Researcher: How does a small protein hold a surface that mixes hydrophobic side chains, exposed backbone and charged groups? It has to cover the first while finding polar partners for the rest. The target here is a TIM barrel protein from Streptomyces, and the binder is a 68-residue minibinder.

Target sequence: MRTPTAGYVANISVLFASLPLPERPAAAAGAGFTAIETWWPFDTPTPAGREADDFTAAVRAAGVELVALNLFHTAPGAGESGILSHPGRAAEFHDNLAAVHHLARELGVRLFCAPYGRRLDGISREEQRDTAVARLAEANRTLADVRGRTMLEPLSGVPGFPLRTLRQAAAVIGRVDACTDGGRSTGSSTDRSTGLLADLYHLAANGSDLEADLAAHASLVAHVQIADHPGRHEPGTGTLAVGRHIDTLLRHGYRGRFALEYLPTRPVEAPVG

Starting binder: GRAEIERQAAEAEVVFEKRHAEFYRKSAAIEGPSPKPLSEEKQAQLMQAYRTLFTANYRYGDLLEMLA

Predicted starting complex, target first:
Amino acid sequence: MRTPTAGYVANISVLFASLPLPERPAAAAGAGFTAIETWWPFDTPTPAGREADDFTAAVRAAGVELVALNLFHTAPGAGESGILSHPGRAAEFHDNLAAVHHLARELGVRLFCAPYGRRLDGISREEQRDTAVARLAEANRTLADVRGRTMLEPLSGVPGFPLRTLRQAAAVIGRVDACTDGGRSTGSSTDRSTGLLADLYHLAANGSDLEADLAAHASLVAHVQIADHPGRHEPGTGTLAVGRHIDTLLRHGYRGRFALEYLPTRPVEAPVG
Amino acid sequence: GRAEIERQAAEAEVVFEKRHAEFYRKSAAIEGPSPKPLSEEKQAQLMQAYRTLFTANYRYGDLLEMLA
């Protein structure tokens, strides 16, 4: 039985960004990681041609676990940071969810960050929220057969992004729970309610009281991402109390994974023990 | 069966608690009360301490999920 030699998940959208997508799983394995995560790695909501098959083959050949996969966040440079809360993007969301579900069945992915999307002119905050709630409930039902769980992530550095804190994301999650509890019980993913993705860098950059906020919301946290602040580099390069925040999560019962999503200042290697 | 998974979970809990205590002590000593940028050597020491803790935590959590 092989125990993972690295307790980290490698974010291959950031840690190996200089490589073509099909080469990244092998690079992560060569660096000593046994687990990876990725943003939605294709330029469109559905993969073109053989892109999905090539990616699936690369992950399998590298022998790494794909732990988490983001839903579509828009093309690089578009600046939307997701379409979950954008009412006019229903067709893209549904097509993307089907593609995500296919990859999840092929690779056993169980965690899915759904990027919320920026505020839109002419659409109320409530309409965007209600759209997101309905789509999260739909995604949870779609992903139930792979025991999947959607997540919301507070972000920093995105003008107009509504979810800046764990409290704000948790409020949306609470509405998903209320919708599910008050609607039909199906034997679907009700035990897989939407969770929080706690990115320590984003929370610090937004000025969150991390100790209080992590303690208050730990039971909803499904995944944790690590980078230091300032600079979003390796732990220890900044002034964020990463170790203290990890301790708080663990003391409050967090048993999920920890992913490295930092901007490398040196060649990426999984820490060895 | 379930009894074997329960035994493995109990063992994993012991390992997790040991690694968590070691991590807490080491990280507090390295980071101090007001964390500041560390040498690359200290960065590596922290990352190593996190790795052993994260491995133990995940093993324990995975077994707990199997029992749920």

Modeller: The binder meets that surface with two helices and the loop between them. The structures and every change in binding come from computation, and none is confirmed by measurement. Each variant is compared with the parent sequence, meaning the best design up to that point.

Researcher: What happens with Lys36Ile and Phe54Tyr together?

Modeller: Predicted affinity decreases, so neither swap is kept. On the binder's second helix, Phe54 lies against the target's Gly7, Tyr8, Ile226, Ile246 and Phe258, whereas tyrosine reaches only Ala6 and Gly7. Its hydroxyl may suit that hydrophobic pocket poorly. Binder loop position 36 only grazes the target with either residue, though its share cannot be separated.

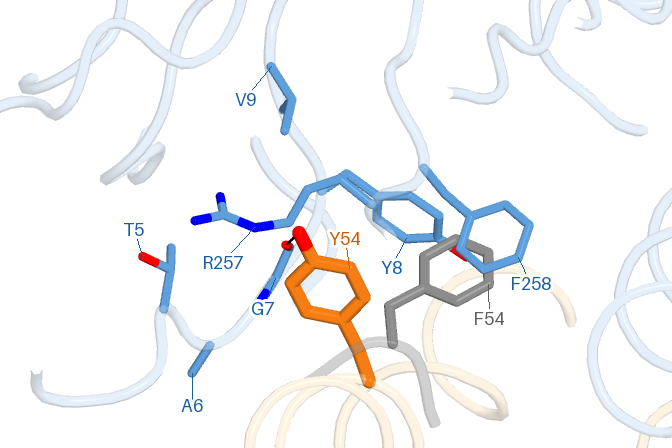
Phe54Tyr near target Ala6, Gly7, Tyr8 and Phe258, with the old side chain gray, the new one orange and target residues blue. Each close-up shows one of several predicted models, with close polar atoms joined by dashes; the text follows the consensus of the predictions, so the two can differ.

Researcher: And Glu40Asp, early in the second helix?

Modeller: The predicted effect is negative, and the parent sequence stays. Glutamate hardly meets target Arg266, while aspartate forms a salt bridge with it. However, binder Phe54 and Thr55 lose contact with target Gly7, and binder Arg51 with target Pro271. Those losses may outweigh the new charge pair.

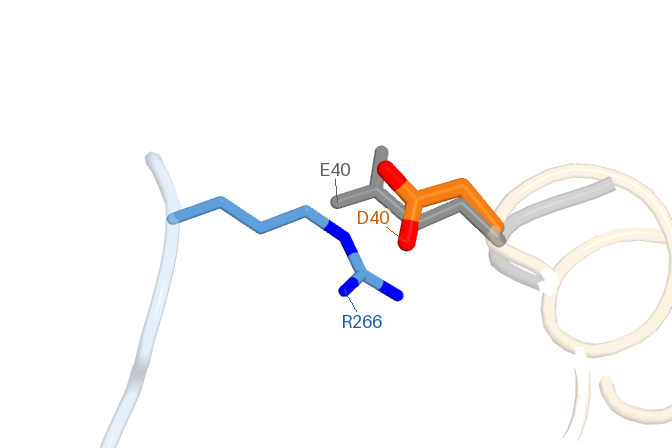
Glu40Asp beside target Arg266.

Researcher: What about Lys36Ile with Tyr60Trp?

Modeller: Predicted affinity decreases sharply, and both are dropped. In the parent sequence, Tyr60 on the second helix rests against target Arg255, and Lys36 skims a target loop. The variant cannot be placed reliably, so there are no new contacts to explain the result. Tryptophan's bulk is only a possible cause.

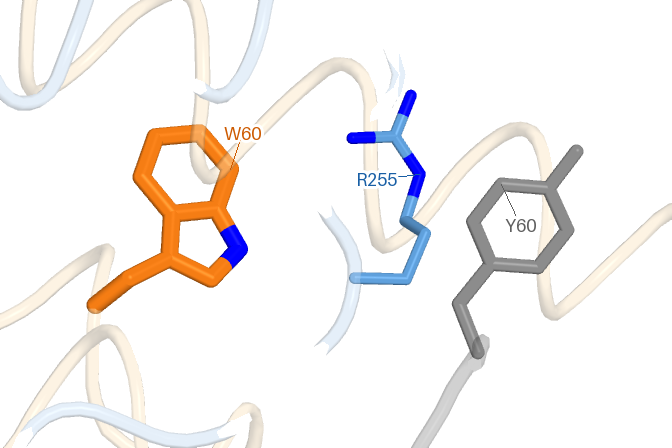
Tyr60Trp near target Arg255, with the variant overlaid on the parent's pose.

Researcher: How does Phe16Gln fare, on the first helix?

Modeller: It has a strongly negative predicted effect, so phenylalanine stays. The ring lies against target Leu250 and Arg255, while the glutamine variant has no dependable modelled position. I infer that a flexible, polar amide cannot replace a flat, nonpolar face over these side chains.

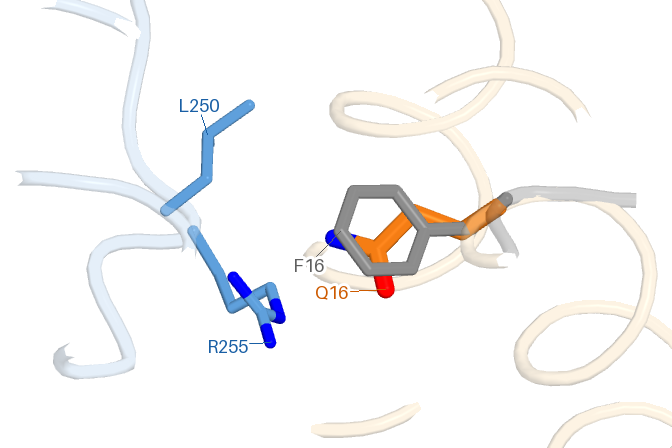
Phe16Gln superimposed on the parent's pose, near target Leu250 and Arg255.

Researcher: What do Tyr24Arg and Gln48Met do together?

Modeller: Predicted affinity increases, and this variant becomes the parent sequence. On the first helix, Arg24 keeps tyrosine's contact with target Asp247 and adds a salt bridge to it, despite the nearby positive charge of target Arg251. On the second, Met48 trades glutamine's hydrogen bonds to the backbone of target Val272 and Gly273 for packing against Val272. The salt bridge is a plausible cause, but this pair alone cannot assign credit.

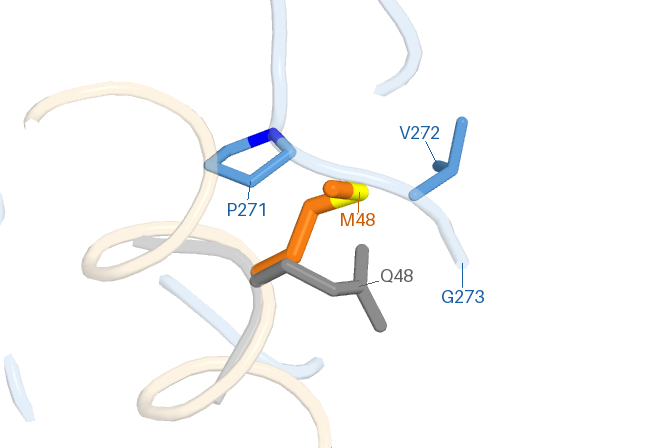
Gln48Met beside target Pro271, Val272 and Gly273.

Researcher: What comes of Tyr50Met, on the second helix?

Modeller: The predicted effect is positive, and Met50 is carried forward. Tyrosine touches target Pro235, Val242, Gly243 and Ile246 and hydrogen-bonds to the Gly243 backbone. Methionine gives up that bond and settles among target Tyr8, Pro235 and Val242, while binder Glu31 gains a hydrogen bond to the backbone of target Val242. A flexible hydrophobic chain may fit better here and leave room for the glutamate.

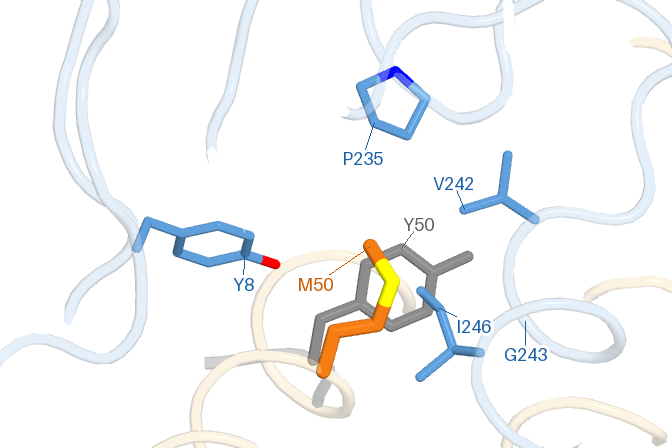
Tyr50Met among target Tyr8, Pro235, Val242, Gly243 and Ile246.

Researcher: And Leu38His combined with Leu64Trp?

Modeller: Predicted affinity decreases, so both leucines remain. In the binder's loop, histidine preserves the backbone hydrogen bond to target Gly236 but loses leucine's packing against it. Binder position 64, on the second helix, makes no lasting target contact either way. The lost packing may matter, though an indirect effect of tryptophan is possible.

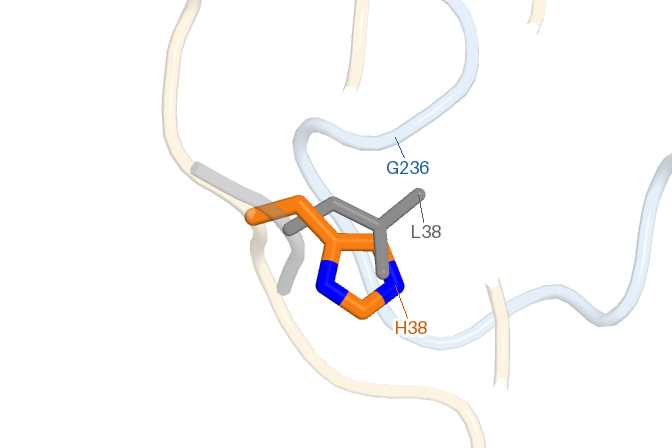
Leu38His next to target Gly236.

Researcher: What if Met48Gln restores the starting residue there?

Modeller: Predicted affinity is essentially unchanged, and the parent sequence keeps Met48. Methionine rests on target Val272 and Gly273, which glutamine now only brushes. This suggests that Arg24 supplies most of the gain from the earlier pair, although this comparison includes Met50.

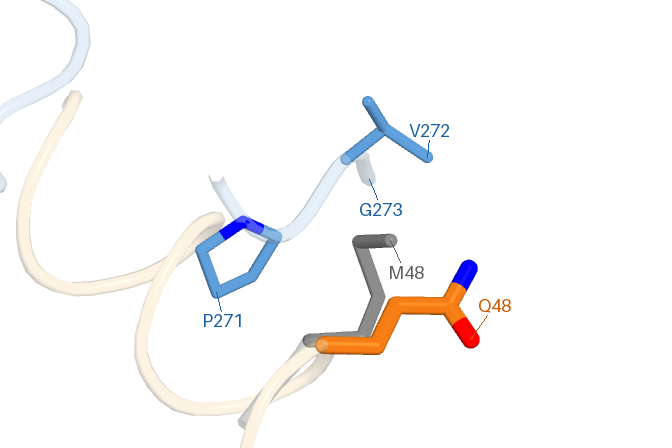
Met48Gln beside target Pro271, Val272 and Gly273.

Researcher: How about Glu31Asp with Leu53Met?

Modeller: The predicted effect is neutral, and neither is adopted. Glu31, on the binder's first helix, touches target Ala241 and hydrogen-bonds to the backbone of Val242 and Gly243. The shorter aspartate makes no steady contact. On the second helix, Met53 meets target Leu250 just as leucine does. Either those hydrogen bonds add little, or methionine offsets their loss.

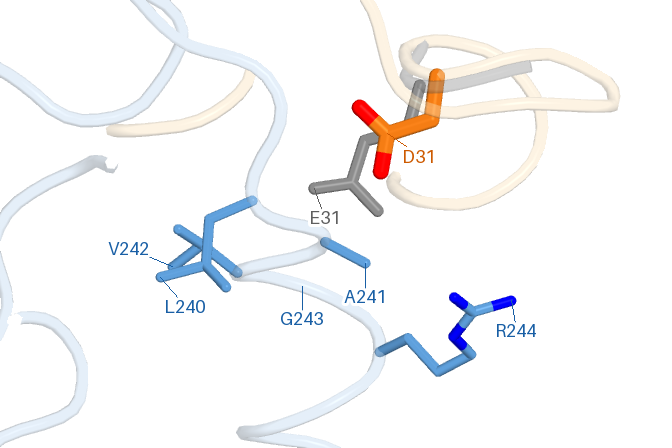
Glu31Asp near target Ala241, Val242 and Gly243.

Researcher: What happens with Glu31Lys and Asn57Glu?

Modeller: There is a large decrease in predicted affinity, and the pair is discarded. In the parent sequence, Glu31 accepts hydrogen bonds from the target backbone, which a lysine side chain cannot do. Asn57, on the second helix, touches target Arg255 and bonds to the Gly256 backbone. No trustworthy arrangement emerges for the variant, so the contacts cannot show which charge change is responsible.

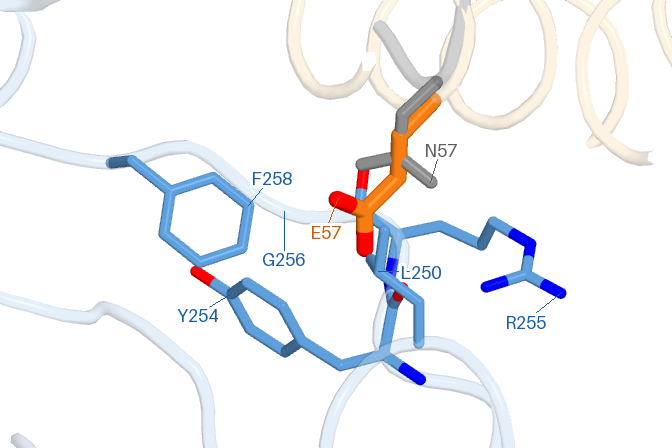
Asn57Glu overlaid on the parent's pose, near target Leu250, Arg255 and Gly256.

Researcher: And Pro35Gln, in the binder's loop?

Modeller: Predicted affinity stays about level, and proline is retained. Proline sits against target Ala241, whereas glutamine meets Thr239, and binder Pro37 loses contact with target Gly238. Proline's rigid ring seems dispensable at position 35.

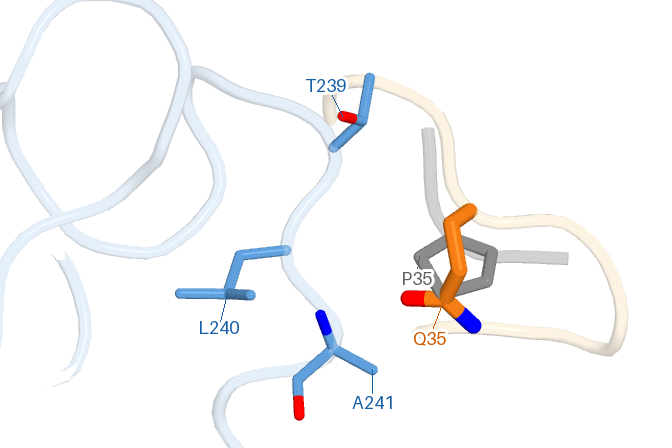
Pro35Gln alongside target Thr239, Leu240 and Ala241.

Researcher: What about Gln43Asp together with Asn57Glu?

Modeller: Their predicted effect is negative, leaving the parent sequence in place. On the second helix, Gln43 touches target Gly236 and hydrogen-bonds to Arg266. Aspartate makes a salt bridge to that arginine but no longer reaches Gly236. Binder Glu57 keeps asparagine's contacts and adds target Leu250, so the contacts offer no clear explanation. Both variants containing Glu57 fare worse, but neither isolates it.

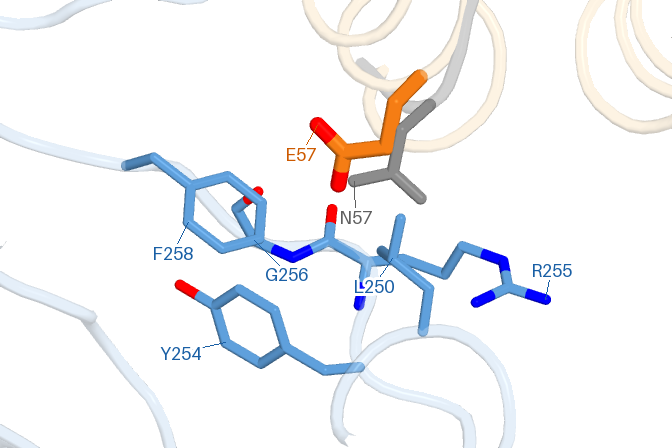
Asn57Glu near target Leu250, Arg255 and Gly256.

Researcher: How does Arg51Tyr do, on the second helix?

Modeller: There is no appreciable change in predicted affinity, so the swap is not taken up. Arginine hydrogen-bonds to the backbone of target Ala6 and Pro271. Tyrosine loses those bonds, keeps the packing against target Tyr8 and Pro271, and adds Gly7. A positive charge appears unnecessary here.

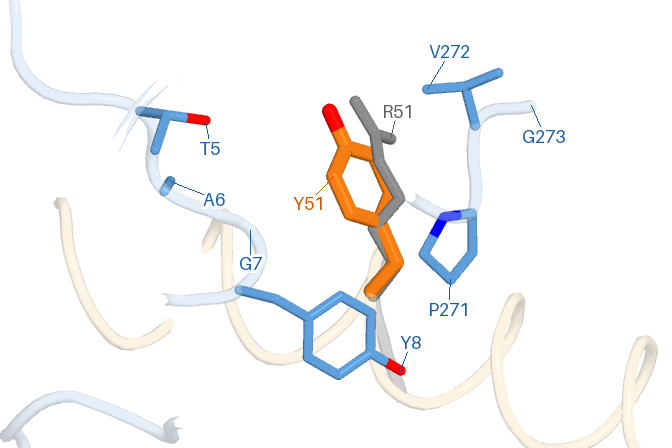
Arg51Tyr near target Ala6, Gly7, Tyr8 and Pro271.

Researcher: What follows from Gln43Tyr with Phe54Met?

Modeller: Predicted affinity decreases steeply, and neither is kept. Binder Tyr43 lies against target Glu234, Pro235 and Arg266 but lacks glutamine's hydrogen bond. Binder Met54 still meets target Tyr8 and Phe258, yet loses Gly7, Ile226 and Ile246. Both replacements for Phe54 lose the two isoleucines, which suggests that phenylalanine fills this pocket best, though each comes with a second swap.

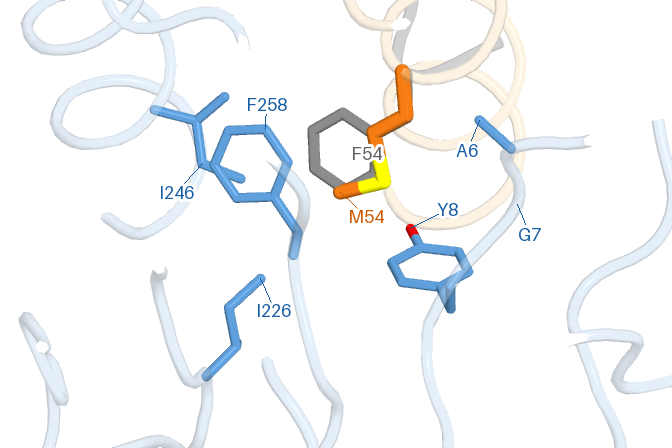
Phe54Met among target Gly7, Tyr8, Ile226, Ile246 and Phe258.

Researcher: And Arg51Ser with Tyr58Asn, both on the second helix?

Modeller: Predicted affinity increases, and both join the parent sequence. Ser51 retains the hydrogen bond to the target's Ala6 backbone and the contact with Tyr8, while letting go of Pro271. Asn58 retains the bond to the target's Gly7 backbone and the contact with Arg257, while losing Gly256 and Phe258. Elsewhere, binder Gln43, Ala44 and Leu46 gain contacts with target Thr237, Met1 and Pro235, respectively. Smaller side chains may let the helix seat better, but neither swap can be credited alone.

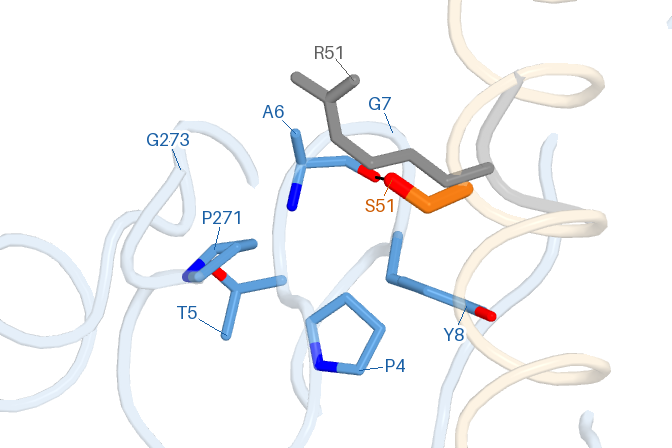
Arg51Ser near target Ala6, Tyr8 and Pro271.

Researcher: What does His20Tyr do, on the first helix?

Modeller: Its predicted effect is neutral, so histidine stays. Histidine hydrogen-bonds to target Asp247 and touches Leu250 and Arg251. Tyrosine keeps the Asp247 bond and adds bonds to the backbone of Asp247 and Arg251. Meanwhile, binder Phe16 loses target Leu250, and binder Glu65 loses its salt bridge to target Arg192. The gains and losses may cancel.

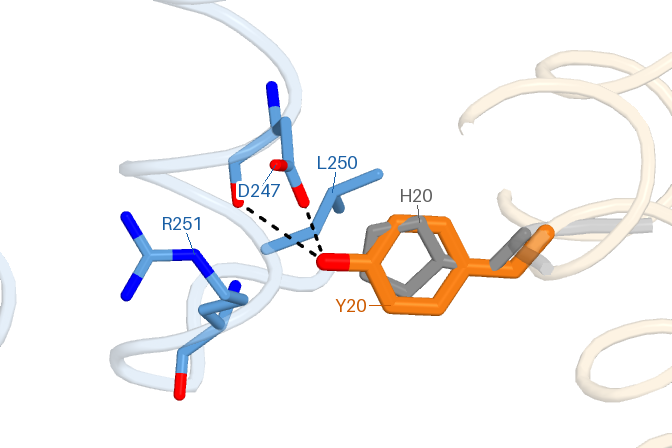
His20Tyr beside target Asp247, Leu250 and Arg251.

Researcher: Which design comes out best overall?

Modeller: The one carrying Tyr24Arg, Gln48Met, Tyr50Met, Arg51Ser and Tyr58Asn. Its predicted affinity is far higher than the starting binder's, and its interface is modelled with confidence.

Its sequence: GRAEIERQAAEAEVVFEKRHAEFRRKSAAIEGPSPKPLSEEKQAQLMMAMSTLFTANNRYGDLLEMLA

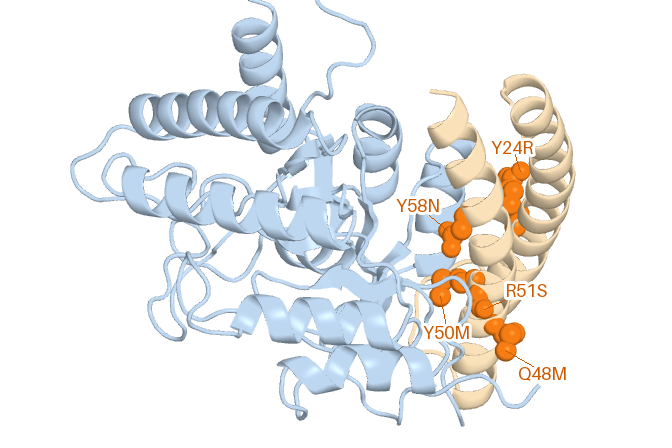
The whole final complex, with the target pale blue, the binder pale orange and side chains that differ from the start as orange spheres.

Researcher: So what does this target want from a binder?

Modeller: The predictions favor a hydrophobic centre on the binder's second helix. Phe54 fills the pocket formed by target Tyr8, Ile226, Ile246 and Phe258, while binder Met47 and Met50 cover target Tyr8 and Pro235. Methionine is preferred to tyrosine at position 50. On the first helix, they favor Phe16 over target Leu250 and Arg255, and probably arginine at position 24 opposite target Asp247.

Around that centre, they favor small polar residues at binder positions 51 and 58, taken as a pair, bonding to the backbone of target Ala6 and Gly7. They also support keeping binder Glu40 and, less certainly because the swaps are paired, Leu38, Gln43, Asn57 and Tyr60. Binder positions 20, 35 and 48 tolerate the alternatives tried.

The predictions argue against glutamine at binder position 16 and, more tentatively, against replacing Phe54 or putting an acid at 57. They also caution against choosing a swap just for an added polar contact: both variants with a new aspartate opposite target Arg266 form a salt bridge, and both have lower predicted affinity.